Side-chain swaps in a nanobody designed against the toxin RelE

The target was the addiction module toxin RelE from the Patescibacteria group: MQVIITPRVLKQYNRLPKTEQVKIKKKLLMLEQYPQEGKKLSGEYSELHSLKAWPYRIIYFIDNRQRKVYIVTISHRQGVYK

The starting binder was a nanobody of 123 residues: EVQLLESGGGEVQPGGSLRLSCAASGFTSDAFAMSWYRQAPGKQREWVSVILPLNIIKYAESVKGRFTISRDNAKNTLYLQMSSLRAEDTAVYYCVRRDLDDDSPDFGFLSYWGQGTLVTVKP

Computed backbone of the complex, before any changes:
């Protein structure tokens, strides 16, 4: 599947330290082959998945009809690294 | 400061329509999950609908086909278009921003609530 990043997510990525960028990029490449690897969220957010990339999480949406994975946000875990 | 202000509630006949608005301030609403909840007198709060980033939308079964959630990013405003209203739709409707709580082992949520707007469906 093709991984799609928005300008907003690209900005989030570019602000990360280089070592974190390498880790995140590896996770994004993995999602091209294994989009189901992340944890499916529940309830009203059940359309989304979360993939851990400590200290961050990658939140994403799978569009099977278009064969695309949309990256929604890269979030930092609160209270761990400030 | 995160603030959510609902408006557009009122009285309506069965089968009628209303459009609720939620003016958001202190954040850019298209970057967040935005939901509508409702609470009828003497009942628990009930989820109605959500619009996620990238306009991914989900509805509660009880309102599917009758309600439409949307947002206007230029106005930073969330909408709920309600049609084919029924007596059981009478409730206070709340605009809600729900964030994932990254510190929760079960992906808990941090929630910000508006004050609510009353919708009354009268015979």
């Amino acid at each position: 599947m093709q991984v799609i990043i928005t300008p907003r997510v690209l900005k989030q990525y570019n602000r990360l330290p280089k070592t974190e960028q390498v880790k995140i990029k590896k996770k994004l490449l993995m999602l091209e082959q294994y989009p189901q690897e992340g944890k499916k969220l529940s309830g009203e957010y059940s359309e989304l998945h979360s993939l851990k990339a400590w200290p961050y999480r990658i939140i994403y949406f799978i569009d099977n009809r278009q064969r695309k994975v949309y990256i929604v946000t890269i979030s930092h875990r609160q209270g761990v690294y400030k | 400061e995160v603030q959510l202000l609902e408006s557009g509630g009122g009285e309506v006949q069965p089968g009628g329509s209303l459009r609720l608005s939620c003016a958001a301030s202190g954040f850019t609403s298209d970057a967040f999950a935005m939901s509508w909840y409702r609470q009828a007198p003497g009942k628990q709060r009930e989820w109605v609908s959500v619009i996620l980033p990238l306009n991914i939308i989900k509805y509660a079964e009880s309102v599917k086909g009758r309600f439409t959630i949307s947002r206007d990013n230029a106005k930073n405003t969330l909408y709920l278009q309600m049609s084919s209203l029924r007596a059981e739709d009478t409730a206070v409707y709340y605009c809600v921003r729900r964030d994932l709580d990254d510190d929760s082992p079960d992906f808990g949520f941090l929630s910000y609530w508006g004050q609510g707007t009353l919708v009354t469906v009268k015979p």

All structures and changes in binding described here were computed, not measured in the laboratory. Residues are numbered sequentially along each chain, without an antibody scheme.

The site lay across the target's strands, with hydrophobic Ile59, Phe61, Tyr70 and Val72 and the more polar Arg57, Thr73, Ser75 and His76. One target loop supplied Glu44, Tyr45 and Glu47, another Arg77 and Gln78, and a helix added Arg8 and Gln12. Each mutant was made from the baseline, meaning the best binder so far, and compared with it.

1. D102Y replaced a CDR3 aspartate that formed a salt bridge with target Arg57 and rested against Arg77. The swap was predicted to be harmless but no real gain, so the baseline stayed. The tyrosine hydrogen-bonded to target Ser75 and still touched Arg77, perhaps making up for the lost salt bridge.

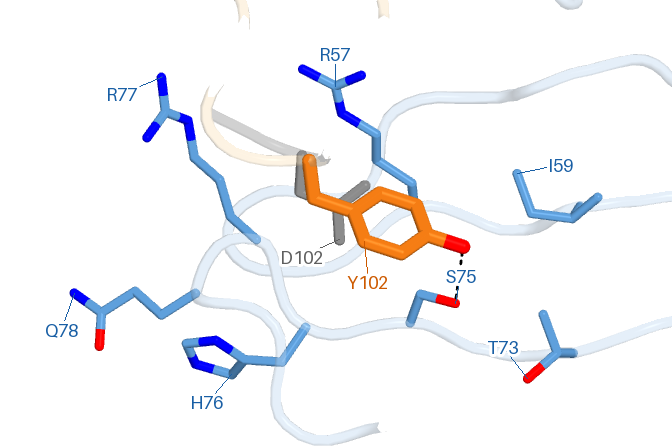
D102Y near target Arg57, Ser75 and Arg77, with the old side chain gray, the new one orange and target residues blue. Dashes in these pictures mark polar contacts in a single prediction; only those that persist from model to model count as bonds in the text.

2. D103I changed the next CDR3 aspartate, which only grazed target Gln78. This mutant was predicted to stabilize the complex greatly and became the baseline. In a shifted pose, Ile103 lay against target Arg57 and Ser75, and its backbone paired with those of His76 and Gln78. A branched, nonpolar side chain favors an extended backbone, which may have helped the loop settle along the target.

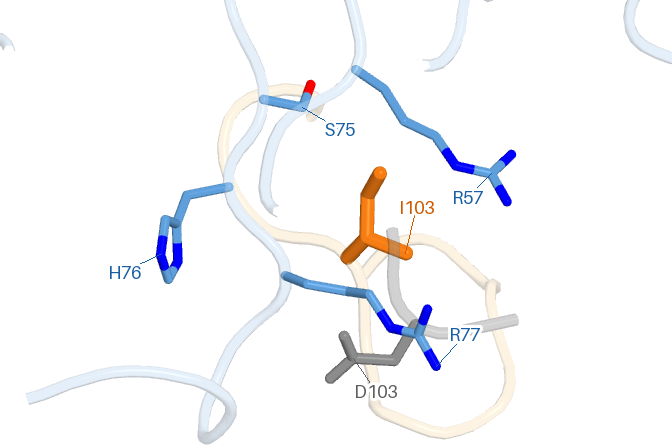
D103I beside target Arg57, Ser75, His76 and Arg77.

3. S35R put arginine in place of a CDR1 serine that hydrogen-bonded to target Glu44. It was expected to hurt badly and was dropped. No reliable pose emerged. Although arginine complements glutamate in charge, binder Tyr37, Trp47 and Val50 already surrounded that glutamate, probably leaving too little room.

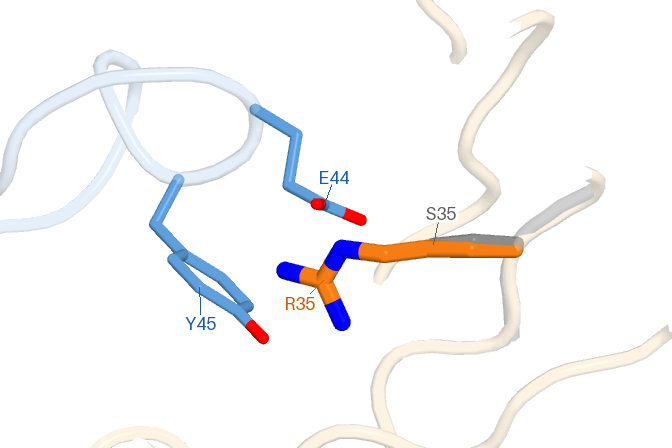
S35R with target Glu44 and Tyr45.

4. L100Y/D101F altered two CDR3 neighbors. The backbone of Leu100 had hydrogen-bonded to target Ser75, while Asp101 had a salt bridge to target Arg8, hydrogen bonds to Gln12 and Thr73, and backbone pairing with His76. The pair was predicted to be very harmful and was not kept. The binder could not be placed with confidence. Losing the aspartate's polar network was a plausible cause, though the two swaps were not separated.

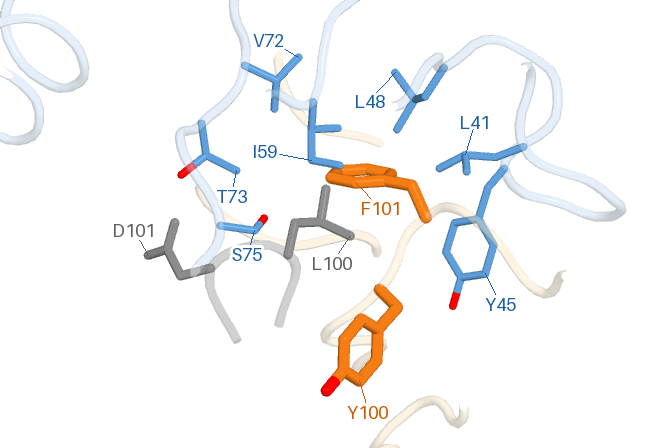
L100Y/D101F among target Tyr45, Ile59, Thr73 and Ser75.

5. A31V/F107D changed a CDR1 alanine touching target Thr73 and a CDR3 phenylalanine touching target Arg77. Together the swaps were expected to help, and both entered the baseline. Val31 reached target Arg8 as well as Thr73, Asp107 formed salt bridges with target Arg57 and Arg77, and binder Asp30 gained one with target Arg8. Fuller packing, a better charge match to this basic patch, or both could have been responsible.

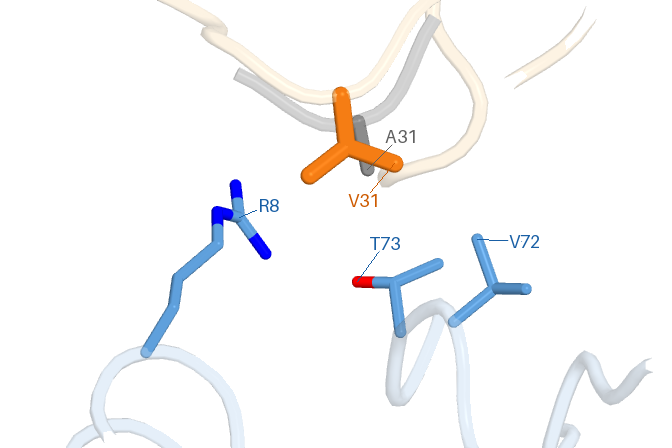
A31V next to target Arg8, Val72 and Thr73.

6. S35K/V50Y replaced two partners of target Glu44, the hydrogen-bonding CDR1 serine and a CDR2 valine nestled against it. The prediction was a severely destabilized complex, and the baseline stood. There was no trustworthy pose to inspect, but both swaps added bulk and may have crowded the glutamate.

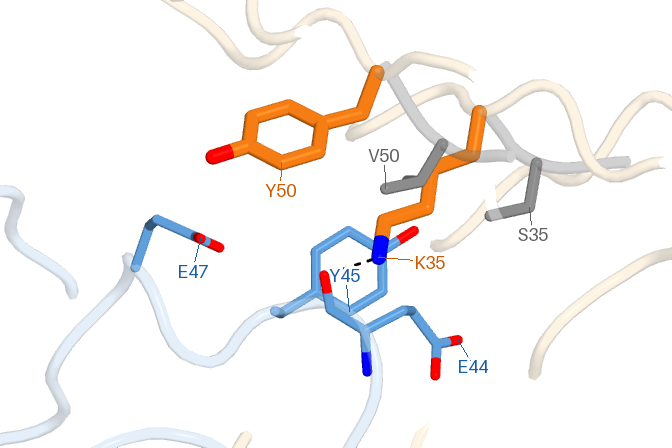
S35K/V50Y around target Glu44, Tyr45 and Glu47.

7. P53D/I103N exchanged a CDR2 proline that sat against target Val72 and the CDR3 isoleucine that lay on target Arg57 and Ser75. Predicted to be highly harmful, the mutant was set aside. Its placement was uncertain. Both swaps put polar groups where nonpolar side chains had packed, and either might have done the damage.

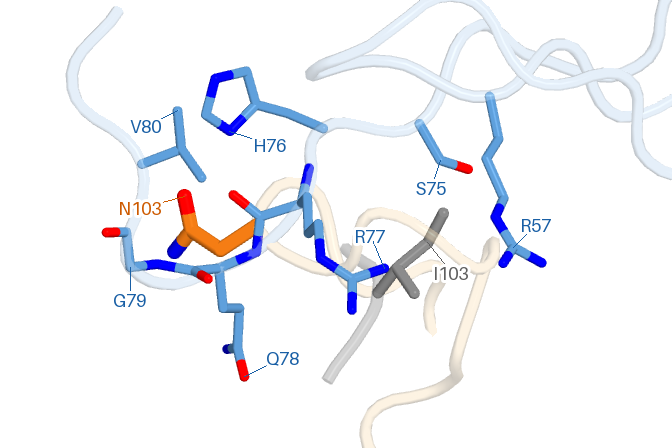
I103N with target Arg57, Ser75, His76 and Gln78.

8. A33W/I56A enlarged a CDR1 alanine that scarcely reached target Tyr45 and shortened a CDR2 isoleucine in contact with target Glu47 and Phe61. This was expected to hurt a great deal, so neither swap was retained. Modelling gave no dependable arrangement. The tryptophan may not have fitted, or the alanine may have given up useful packing.

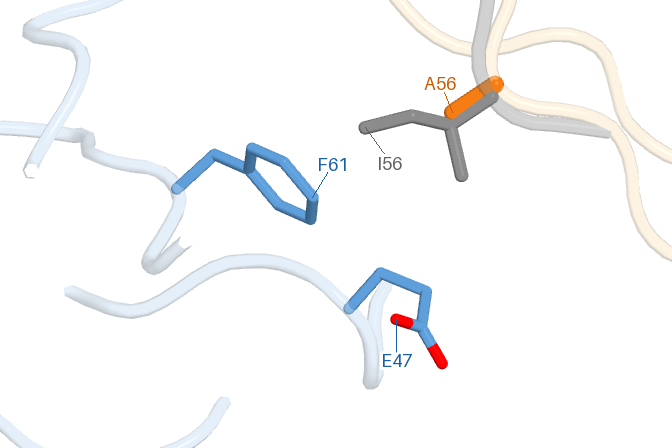
I56A beside target Glu47 and Phe61.

9. D101P/I103D removed the CDR3 aspartate linking target Arg8, Gln12 and Thr73, and restored aspartate where isoleucine met target Arg57 and Ser75. The combination was predicted to destabilize the complex strongly and was discarded. The binder shifted, with Pro101 against target Leu41 and Tyr45 and Asp103 in a salt bridge with target Arg77. Both positions lost their backbone pairing with the target, which the new contacts apparently could not replace. Proline also lacks the amide hydrogen that such pairing often uses.

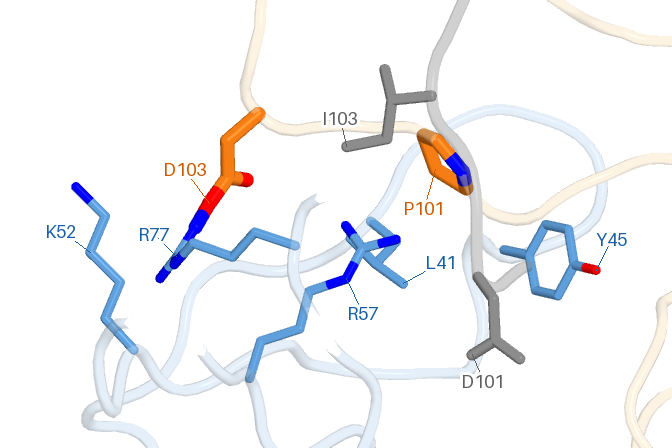
D101P/I103D with target Leu41, Tyr45, Arg57 and Arg77.

10. S35Y/D101H placed rings at the serine bonded to target Glu44 and the aspartate paired with target Arg8. These swaps were predicted to be very harmful, leaving the baseline unchanged. No convincing pose was found. Crowding at the first position and loss of negative charge at the second were both possible reasons.

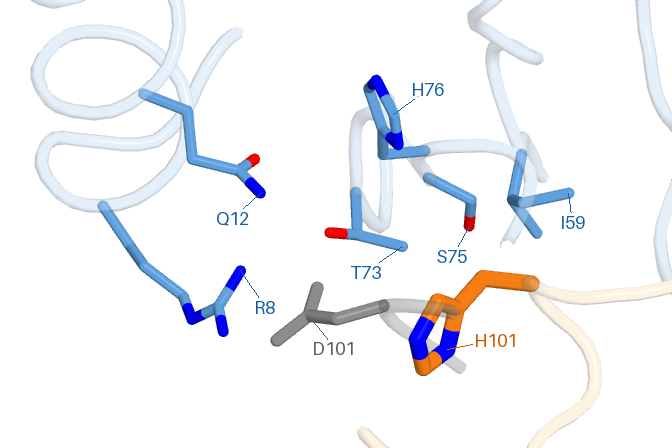
D101H near target Arg8, Gln12, Thr73 and His76.

11. L110D/S111A changed a CDR3 leucine that brushed target Gln78 and a serine with no consistent target contact. The mutant was predicted to be helpful and was adopted as the baseline. Asp110 hydrogen-bonded to target Gln78, while Ala111 still had no steady partner. Binder residues 101 to 103 also gained backbone hydrogen bonds to target Ser75, although binder Asp107 and Phe109 lost some packing. The pair may have seated the loop better against the strand.

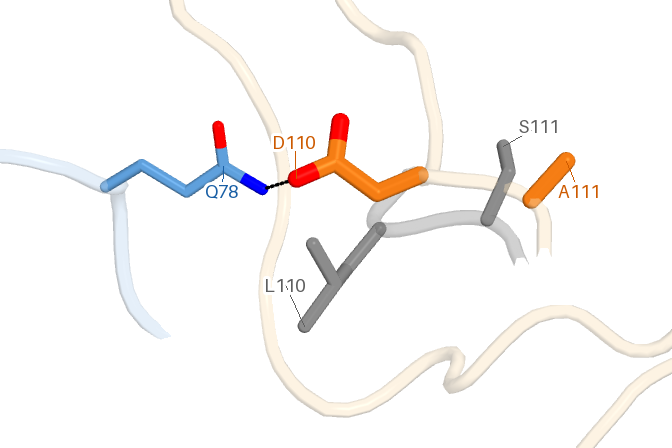
L110D/S111A with target Gln78.

12. V50R/L52F enlarged two CDR2 residues, the valine against target Glu44 and a leucine against target Tyr45 and Leu48. Expected to hurt severely, it went no further. Arg50 formed a salt bridge with target Glu47, and Phe52 met target Leu48 and Val72. However, the pose moved, and CDR1 lost links to target Arg8, Thr73 and Glu44. The added bulk probably pushed the binder out of position.

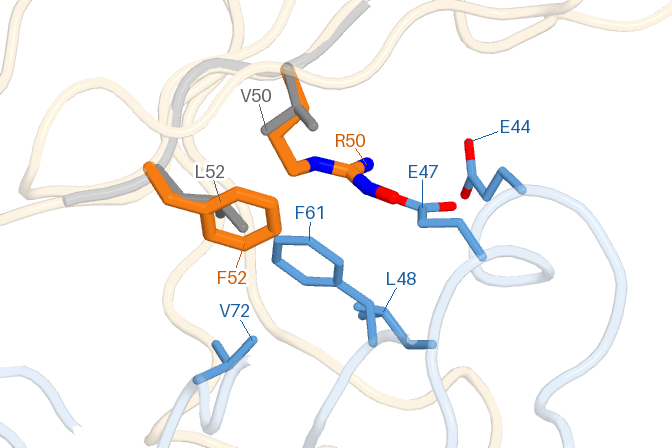
V50R/L52F among target Glu44, Glu47, Leu48 and Val72.

13. V31D/L52I put a charge at the valine touching target Arg8 and Thr73, and changed the branching of the leucine on target Tyr45 and Leu48. A large destabilization was predicted, and the baseline was retained. Ile52 kept the leucine's partners, but Asp31 hardly reached target Arg8, and in the altered pose binder Asp30 lost its salt bridge to that arginine. A second acid here may have been a poor substitute for packing, though the isoleucine could also have contributed.

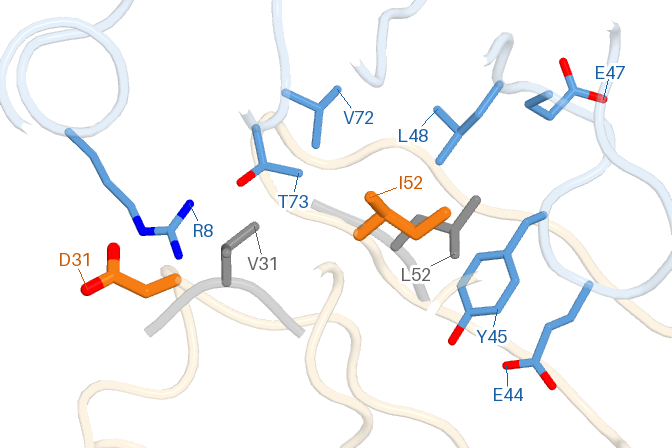
V31D/L52I with target Arg8, Tyr45, Leu48 and Thr73.

14. I56F introduced an aromatic ring where the CDR2 isoleucine contacted target Glu47 and Phe61. The swap was predicted to be very harmful and was rejected. Phe56 had the same partners, so the local contacts did not explain the result. Farther away, binder residues 101 to 103 lost their backbone bonds to target Ser75, suggesting that the ring disturbed the fit elsewhere.

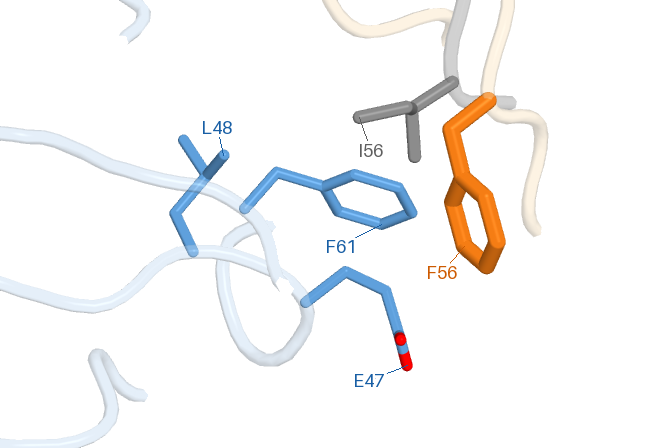
I56F beside target Glu47, Leu48 and Phe61.

15. K58R/I103D replaced a CDR2 lysine that hydrogen-bonded to target Ser46 and touched Glu47, along with the isoleucine on target Arg57 and Ser75. The mutant was expected to hurt considerably and was not carried forward. Arg58 kept the lysine's contacts and added bonds to the backbone of target Gly43 and Glu44. Asp103 lay against target His76, Arg77 and Gln78, but CDR3 lost backbone bonds to target Ser75, His76 and Gln78. That loss likely outweighed any gain in CDR2.

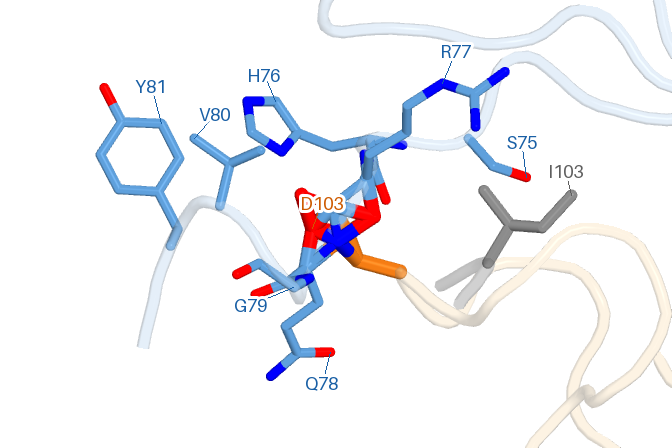
I103D near target Ser75, His76, Arg77 and Gln78.

16. D101Y changed only the aspartate that engaged target Arg8, Gln12 and Thr73. It was predicted to destabilize the complex sharply, so the aspartate stayed. Tyr101 kept just the backbone pairing with target His76, and binder Asp102 and Ile103 lost their bonds to target Ser75. This single swap supported the idea that a compact, acidic side chain at position 101 helped hold the loop in place.

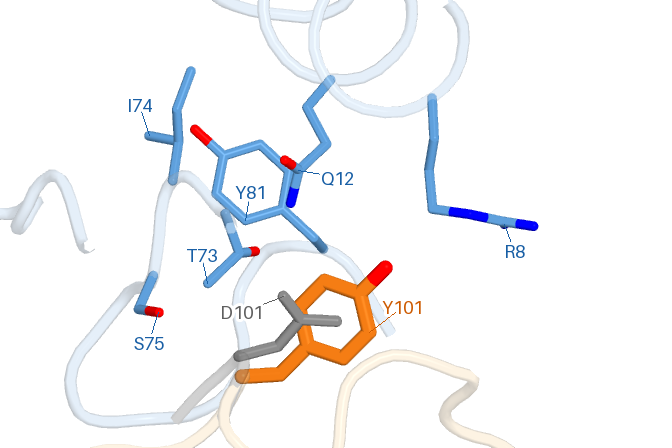
D101Y with target Arg8, Gln12, Thr73 and Ser75.

17. P105Q replaced a CDR3 proline in only light contact with target Arg57, Arg77 and Gln78. The swap was predicted to be harmful and was left out. Gln105 made a backbone hydrogen bond to target Arg77, but binder residues 101 to 103 lost theirs to target Ser75. The proline's value probably lay in restraining the shape of the loop.

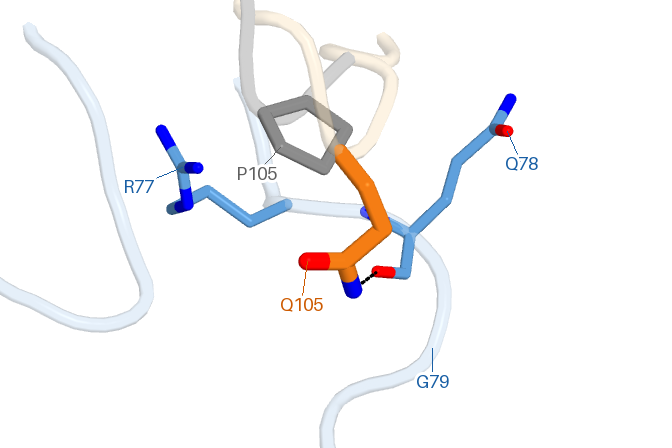
P105Q next to target Arg77, Gln78 and Gly79.

The best design carried A31V/D103I/F107D/L110D/S111A and was predicted to form a far more stable complex than the starting nanobody, with a confidently modelled interface.

Its sequence was: EVQLLESGGGEVQPGGSLRLSCAASGFTSDVFAMSWYRQAPGKQREWVSVILPLNIIKYAESVKGRFTISRDNAKNTLYLQMSSLRAEDTAVYYCVRRDLDDISPDDGFDAYWGQGTLVTVKP

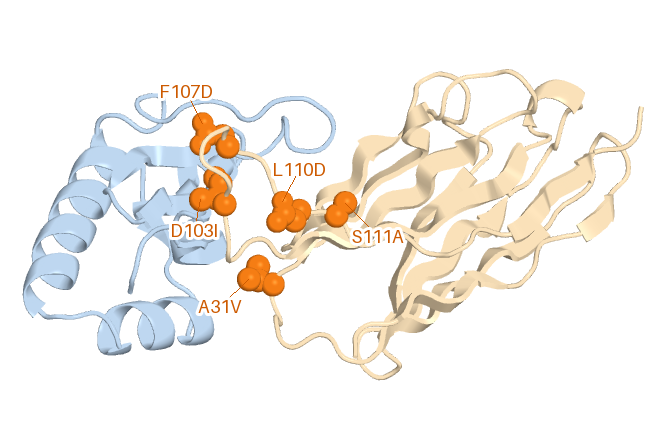
The final complex, with the target pale blue, the binder pale orange and side chains that differ from the start as orange spheres.

Against this target, the predictions favored a CDR3 whose backbone hydrogen-bonded to target Ser75, His76 and Gln78. Single swaps supported nonpolar isoleucine at binder position 103, proline at 105, and aspartate at 101 to meet target Arg8, Gln12 and Thr73. Binder Val31 against target Arg8 and Thr73, Asp107 in salt bridges with target Lys39 and Arg57 in the final model, and Asp110 bonded to target Gln78 were each favored as part of a pair.

Elsewhere, the predictions preferred the existing fit: small binder Ser35 and Val50 beside Tyr37 and Trp47 around target Glu44, and nonaromatic, hydrophobic binder residues at 52, 53 and 56 on the neighboring surface. They argued against extra bulk at 35 and 56 and, from paired swaps only, against bulk at 33, 50 and 52 or polarity at 53. A new salt bridge or hydrogen bond was not expected to pay off when the binder also lost its backbone bonds along the target's strand.